# Substitutions in a minibinder against the Tol-Pal system-associated acyl-CoA thioesterase

The starting design was a 78-residue minibinder that laid its first strand alongside a strand of its target, the Tol-Pal system-associated acyl-CoA thioesterase from Pseudomonadota. All structures and outcomes here were computed, and none was checked by experiment.

Target sequence: MFSHPVRVYWEDTDAGGVVYHAQYVAFLERARTEWMRAHGHGQERLRSEHDLVFAVRAMAVDFLRPARLDDALQVSAGLAQCRRASLVFAQEVRRDGELLLTAQVRVAALEAGSFRPRPIPGPLYGLLKALELAPEADTTGA

Starting binder sequence: RPSRAEFYEKYGGEFEIDVDFEYYYYKADDGNDDDDGVIVVADVKISDPNGDNPLYYHITKFIPKKDIFSSLAEVLFN

Binder Phe15, Ile17, Val19 and Phe21 formed backbone hydrogen bonds with target Phe63, Val61, Met59 and Arg57, respectively. The binder's first helix rested against target Tyr20 and His21, and its second against target Ala22 and Val56. Each step altered the best design so far, and its substitutions were carried forward only if the prediction improved.

## Step 1: p.Tyr23Leu

Leucine replaced binder Tyr23, a first-strand residue that touched target Ala55, Val56, Arg57 and Phe115 and hydrogen-bonded to the Val56 backbone. The predicted loss was large. The model could no longer place the binder reliably, perhaps because leucine lacked both the broad ring and the hydroxyl that had held this end of the strand.

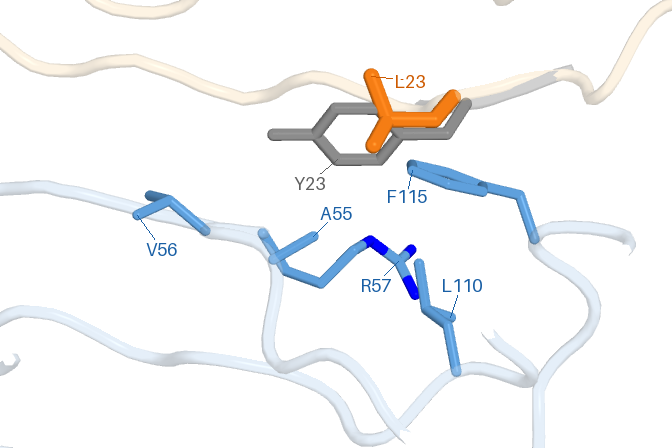
The p.Tyr23Leu variant overlaid on the earlier pose, with the old side chain gray, the new one orange and target residues, including Val56 and Phe115, blue. Each close-up shows one of several predicted models, with close polar atoms joined by dashes; only those that persist from model to model count as bonds in the text.

## Step 2: p.Phe21Tyr

Binder Phe21, whose ring lay against target Val56 and Arg57, became tyrosine. By the model, this variant was far less likely to bind. No dependable arrangement emerged, so the cause could only be inferred: the added hydroxyl may have found neither room nor a hydrogen-bonding partner.

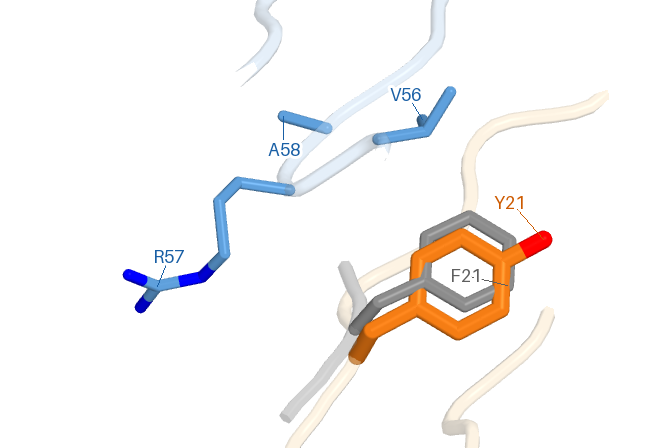
The p.Phe21Tyr variant overlaid on the earlier pose, beside target Val56, Arg57 and Ala58.

## Step 3: p.Glu16Arg and p.Phe77Ser

Arginine replaced binder Glu16, which sat on the first strand near the likewise negative target Asp62. Serine replaced second-helix Phe77, which touched target Ala22. The modelled interface improved, and this variant became the best design so far.

Binder Arg16 lay against target Asp62 and formed a salt bridge with it, while Ser77 only grazed target Ala22. Binder Leu72 and Leu76 gained contact with target Val25, and binder Ala73 left Ala22. Turning repulsion into attraction was a plausible reason for the gain, although neither substitution was tested alone.

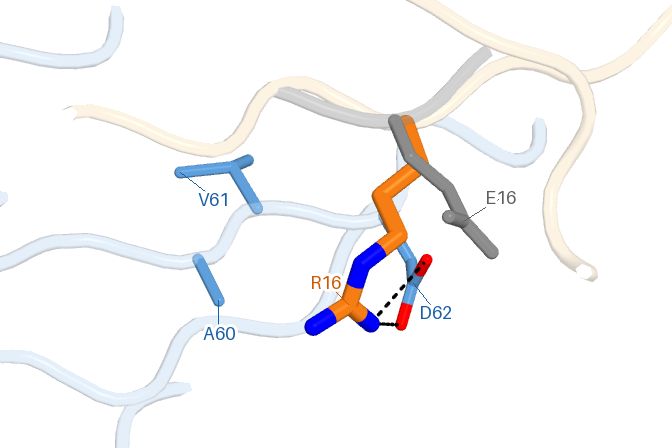
The p.Glu16Arg substitution with target Ala60, Val61 and Asp62.

## Step 4: p.Arg1Val and p.Arg4Leu

The binder's terminal Arg1, hydrogen-bonded to target Tyr20, became valine. First-helix Arg4, which touched target Tyr20, His21, Tyr24 and Phe63, became leucine. The predicted effect was neutral. Binder Val1 met target His21, and Leu4 kept the old contacts except Tyr20, so nonpolar packing may have offset the lost hydrogen bond.

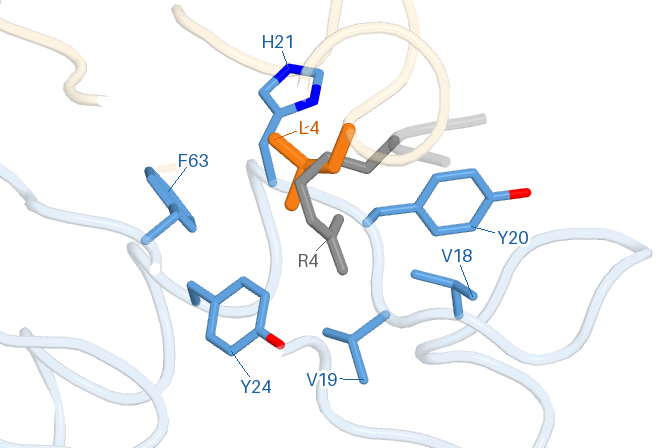
The p.Arg4Leu substitution among target Tyr20, His21, Tyr24 and Phe63.

## Step 5: p.Tyr25Ser

Binder Tyr25, which reached from the first strand to target Ser114, was shortened to serine. The variant was about as good a predicted binder as before. Ser25 scarcely reached Ser114, which suggested that the ring's contact with this target loop had contributed little.

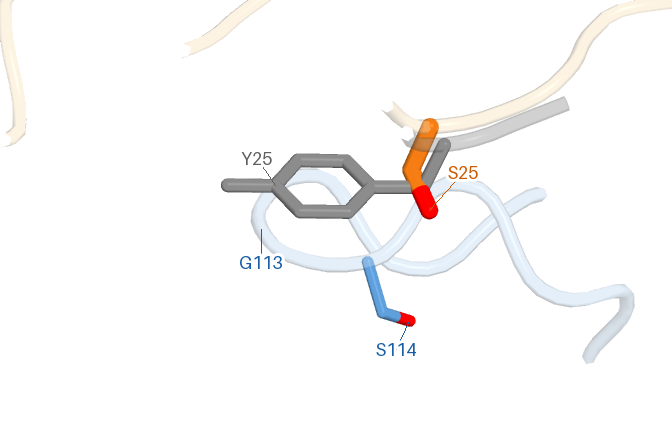
The p.Tyr25Ser substitution near target Gly113 and Ser114.

## Step 6: p.Arg4Thr

Threonine replaced binder Arg4, which still lay against target Tyr20, His21, Tyr24 and Phe63. The result was a predicted gain, and Thr4 was carried forward with Arg16 and Ser77.

Thr4 hydrogen-bonded to target Asp14 and to both the side chain and backbone of target His21, while fitting against Val18, Tyr20 and His21. Binder Ala5 also gained contact with target Gly16. A short side chain with a hydroxyl probably let the helix settle against this loop and form polar bonds that neither arginine nor leucine had made.

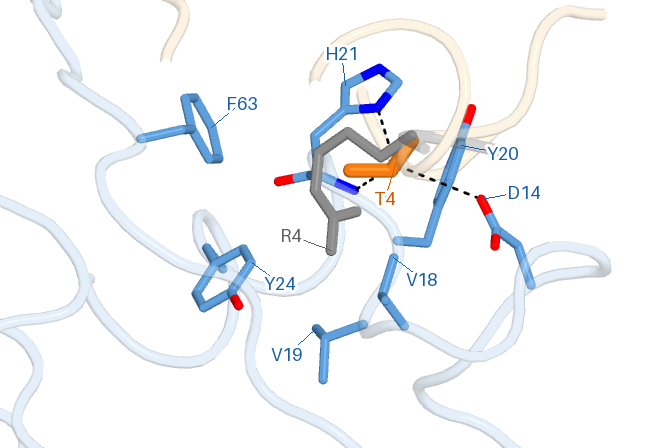
The p.Arg4Thr substitution with target Asp14, Val18, Tyr20 and His21.

## Step 7: p.Ser3His

Binder Ser3, just ahead of the first helix and in faint contact with target Asp14 and Gly16, became histidine. The modelled interface neither improved nor deteriorated. His3 rested on target Asp14 and Ala15, and binder Val19 gained packing against target Met59, but these additions evidently counted for little.

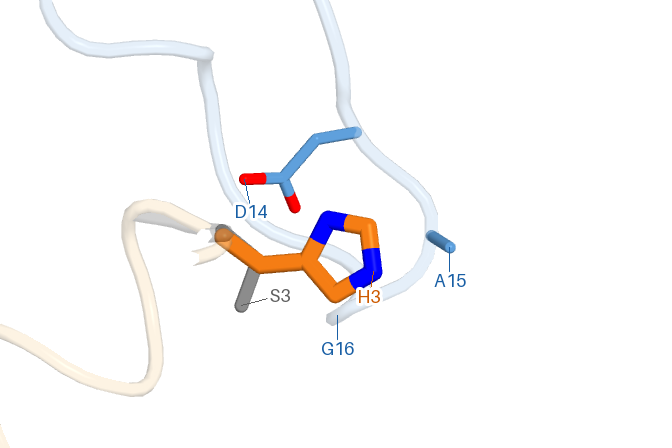
The p.Ser3His substitution beside target Asp14, Ala15 and Gly16.

## Step 8: p.Ile68Met and p.Ala73Val

Methionine replaced binder Ile68, a loop residue touching target Phe115, and valine replaced second-helix Ala73, which brushed target Val25 and Ala26. By the model, the likelihood of binding hardly moved.

Met68 stayed on Phe115, and Val73 met target Ala22 and Ala26. Binder Leu76 also reached Ala22, whereas binder Phe69 lost target Arg47, so gains and losses may have balanced.

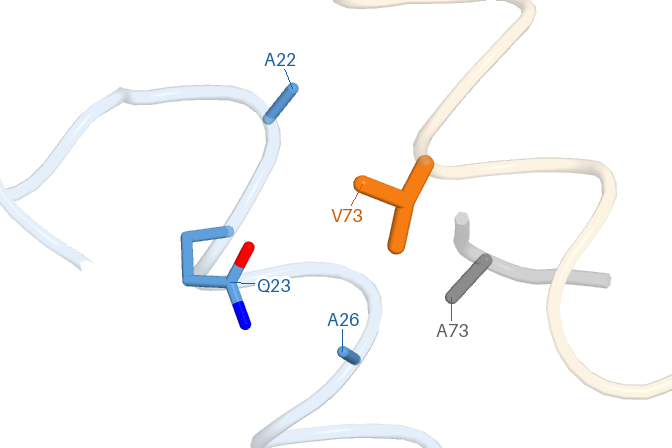
The p.Ala73Val substitution near target Ala22, Gln23 and Ala26, with the old binder overlaid on the new pose.

## Step 9: p.Ile17Val

Binder Ile17, whose side chain extended from the first strand to target His21 and Phe63, was trimmed to valine. There was no clear predicted gain or loss. Val17 kept Phe63 and the backbone bond to target Val61. It gave up His21, but binder Phe15 picked up that contact, possibly compensating for the missing methyl group.

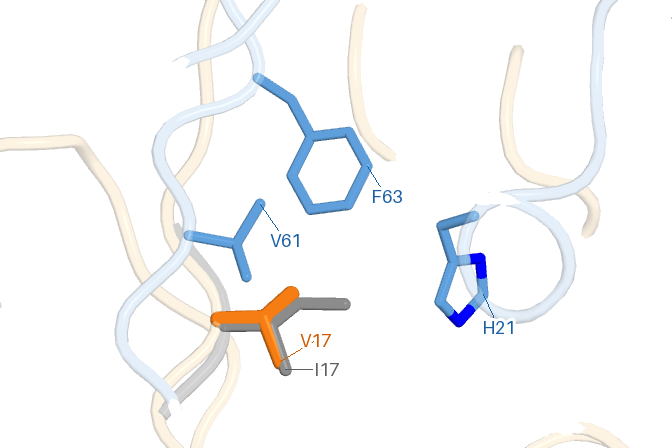
The p.Ile17Val substitution with target His21, Val61 and Phe63.

## Step 10: p.Pro2Leu and p.Ala73Phe

Binder Pro2, which had no lasting contact with the target, became leucine, and Ala73, lightly touching target Val25 and Ala26, became phenylalanine. The prediction stayed about level.

Leu2 remained unengaged, while Phe73 covered target Ala22, Gln23 and Ala26. Target Asp14 traded its hydrogen bond with the binder's Thr4 side chain for one with the Ala5 backbone. As with valine, extra bulk at position 73 brought no evident advantage.

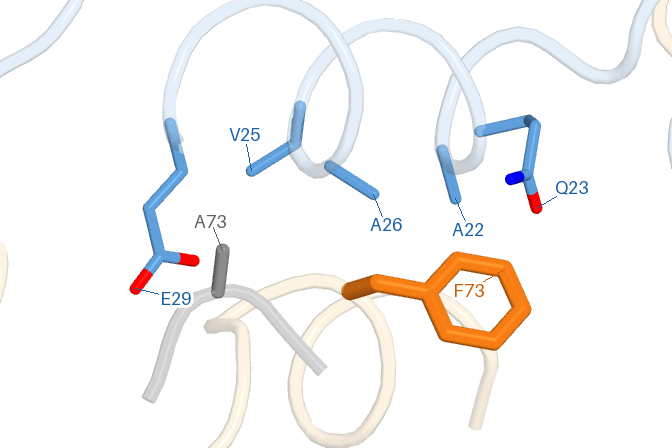
The p.Ala73Phe substitution against target Ala22, Gln23, Val25 and Ala26.

## Step 11: p.Phe7Thr and p.Glu14Gln

Threonine replaced binder Phe7, a first-helix residue resting on target His21, and glutamine replaced loop residue Glu14, which touched target Leu64. The pair had a negligible predicted effect.

Thr7 made no persistent contact, Gln14 stayed on Leu64, and target Asp14 again swapped the binder's Thr4 side chain for the Ala5 backbone. Neither the ring at position 7 nor the charge at position 14 appeared essential.

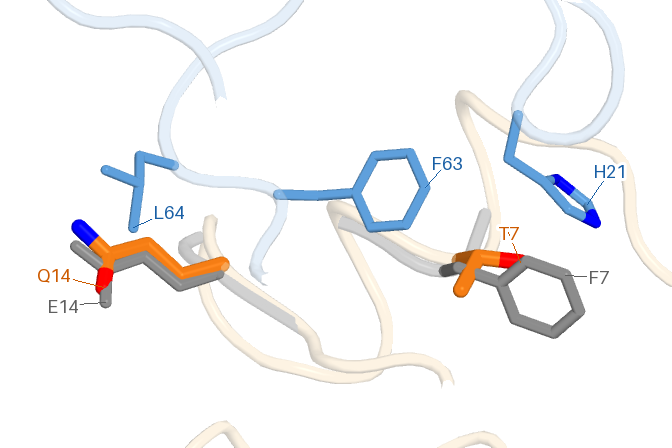
The p.Phe7Thr and p.Glu14Gln substitutions with target His21, Phe63 and Leu64.

## Step 12: p.Glu14Arg and p.Phe15Glu

Binder Glu14, beside target Leu64, became arginine, and first-strand Phe15, which lay against target Phe63, became glutamate. The modelled interface deteriorated sharply.

Both positions kept those partners. Glu15 also hydrogen-bonded to target His21, and the binder's Leu72 backbone to target Glu29, but binder Thr4 lost all its contacts with His21. A carboxylate probably suited this aromatic patch poorly and may have competed with Thr4, although a contribution from Arg14 could not be excluded.

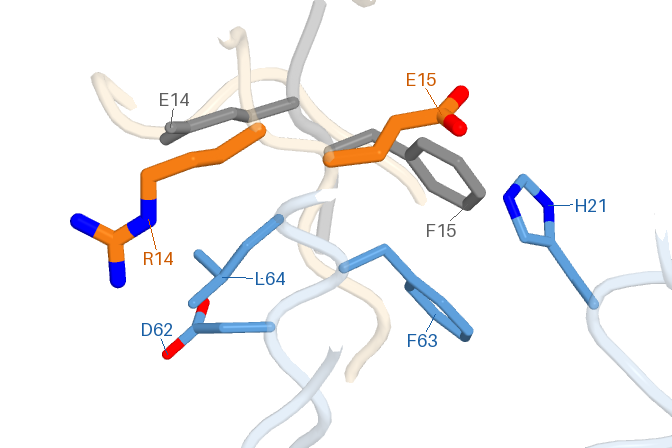
The p.Glu14Arg and p.Phe15Glu substitutions near target His21, Asp62, Phe63 and Leu64.

## Step 13: p.Arg1Ile and p.Ala5His

Isoleucine replaced binder Arg1, which touched and hydrogen-bonded to target Tyr20, and histidine replaced first-helix Ala5, which sat against target Gly16. This produced a poorer predicted binder.

Ile1 met target His21, and His5 hydrogen-bonded to target Asp14, which lost its bond to the binder's Thr4 side chain. Because valine had been tolerated at position 1, crowding by histidine near the target loop seemed the likelier cause, but the two effects were not separated.

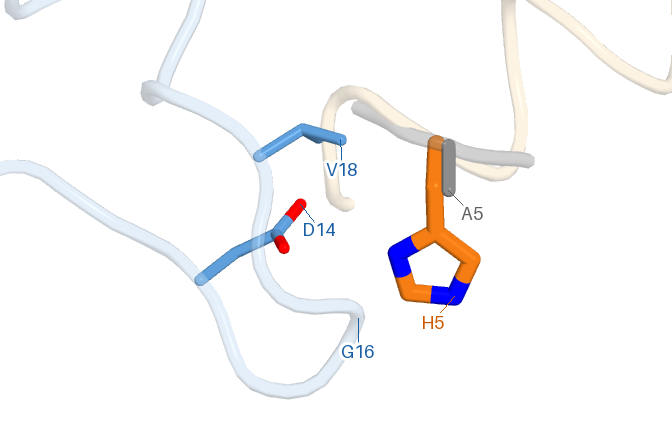
The p.Ala5His substitution beside target Asp14, Gly16 and Val18.

## Step 14: p.Asp20Glu

Binder Asp20, a first-strand residue in marginal contact with target Arg57 and Ala58, was lengthened to glutamate. The model rated the variant about equally likely to bind. Glu20 had the same charge and the same slight contacts, consistent with a side chain that played little part in the interface.

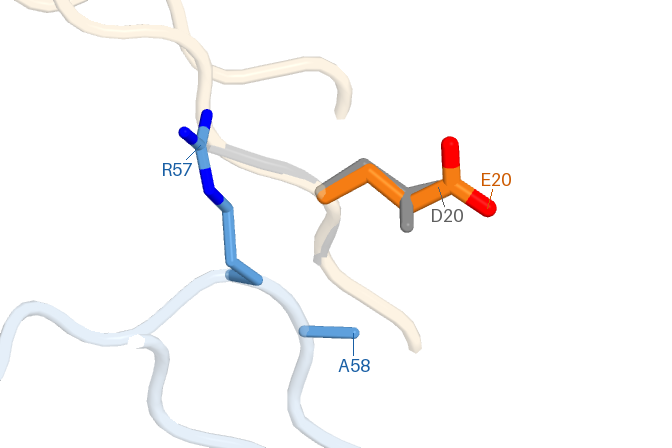
The p.Asp20Glu substitution with target Arg57 and Ala58.

## Step 15: p.Phe21Asp

Aspartate replaced binder Phe21, which covered target Val56 and Arg57 and paired with the Arg57 backbone. The predicted effect was strongly negative, and the binder's position became uncertain. Any attraction to Arg57 apparently failed to make up for the lost ring. Together with the tyrosine result, this pointed to a site that disfavored polar groups.

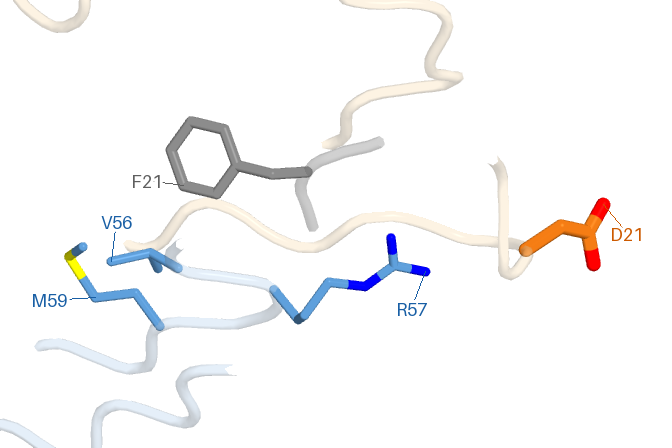
The p.Phe21Asp variant overlaid on the earlier pose, near target Val56, Arg57 and Met59.

## Step 16: p.Tyr8Leu and p.Tyr23Phe

Binder Tyr8, in the first helix, became leucine, and Tyr23 became phenylalanine. Tyr8 had touched target Phe63, Arg65 and Pro66, and Tyr23 target Ala55, Val56 and Phe115. Their hydroxyls had bonded to the backbones of Arg65 and Val56, respectively. A predicted loss followed.

Leu8 retained only Pro66, while Phe23 touched Ala55, Val56 and Arg57. Both hydroxyl bonds disappeared, as did the bond from the binder's Thr4 side chain to target Asp14. Weaker anchoring to the target backbone was a reasonable explanation, though each tyrosine's share remained unknown.

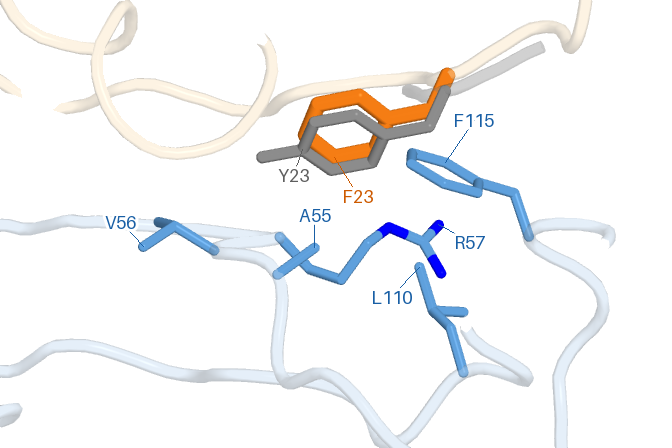
The p.Tyr23Phe substitution among target Ala55, Val56, Arg57 and Phe115.

## Step 17: p.Ser3Thr and p.Phe7Leu

Threonine replaced binder Ser3, which skimmed target Asp14 and Gly16, and leucine replaced Phe7, which touched target His21. The modelled interface was of much the same quality. Thr3 only brushed Asp14 and Leu7 preserved the His21 contact, in keeping with the tolerance both positions had shown earlier.

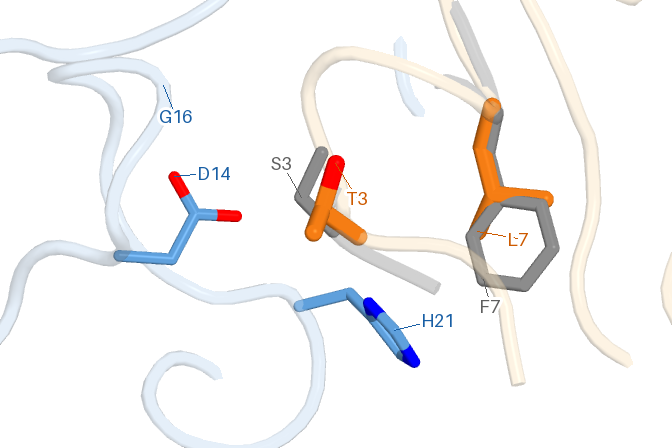
The p.Ser3Thr and p.Phe7Leu substitutions with target Asp14, Gly16 and His21.

## Step 18: p.Phe15Ile

Binder Phe15, which met target Phe63 through both packing and a backbone hydrogen bond, became isoleucine. By the model, the variant was less likely to bind.

Ile15 kept both interactions, so its own contacts did not explain the result. Binder Tyr8, however, lost its packing and hydrogen bond with target Arg65, which suggested that the Phe15 ring might have helped to position it.

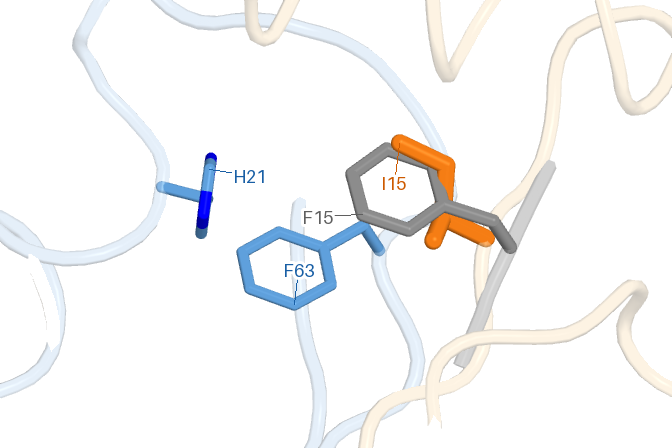
The p.Phe15Ile substitution beside target His21 and Phe63.

## The design with p.Arg4Thr, p.Glu16Arg and p.Phe77Ser

The best design overall was the variant from step 6. It was a far better predicted binder than the starting design, and its interface was modelled with confidence.

Final binder sequence: RPSTAEFYEKYGGEFRIDVDFEYYYYKADDGNDDDDGVIVVADVKISDPNGDNPLYYHITKFIPKKDIFSSLAEVLSN

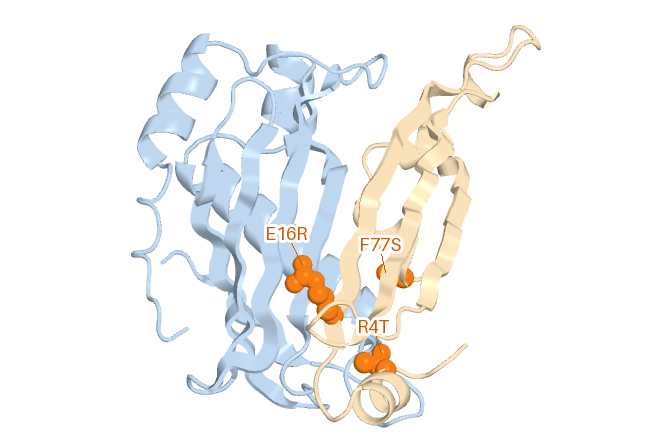
The whole final complex, with the target pale blue, the binder pale orange and the side chains that differ from the start as orange spheres.

## What the predictions favored against this target

The predictions favored a binder strand paired with the target backbone from Arg57 to Phe63, carrying aromatic side chains at binder positions 15, 21 and 23. Phe15 met target Phe63, Phe21 covered target Val56 and Arg57, and Tyr23 combined ring packing with a bond to the Val56 backbone. Arginine at binder position 16 complemented target Asp62, although its predicted benefit was seen only together with Ser77.

In the binder's first helix, the model preferred a small hydrogen-bonding residue, threonine, at position 4, facing target Asp14 and His21. Paired substitutions gave weaker support for keeping Ala5 small and Tyr8 intact. Binder positions 3, 7, 17, 20, 25, 68 and 73 accepted the alternatives tried without a predicted gain.

By the model, the changes most clearly to avoid were leucine at binder position 23, tyrosine or aspartate at 21, and removal of the ring at 15, especially for glutamate alongside Arg14.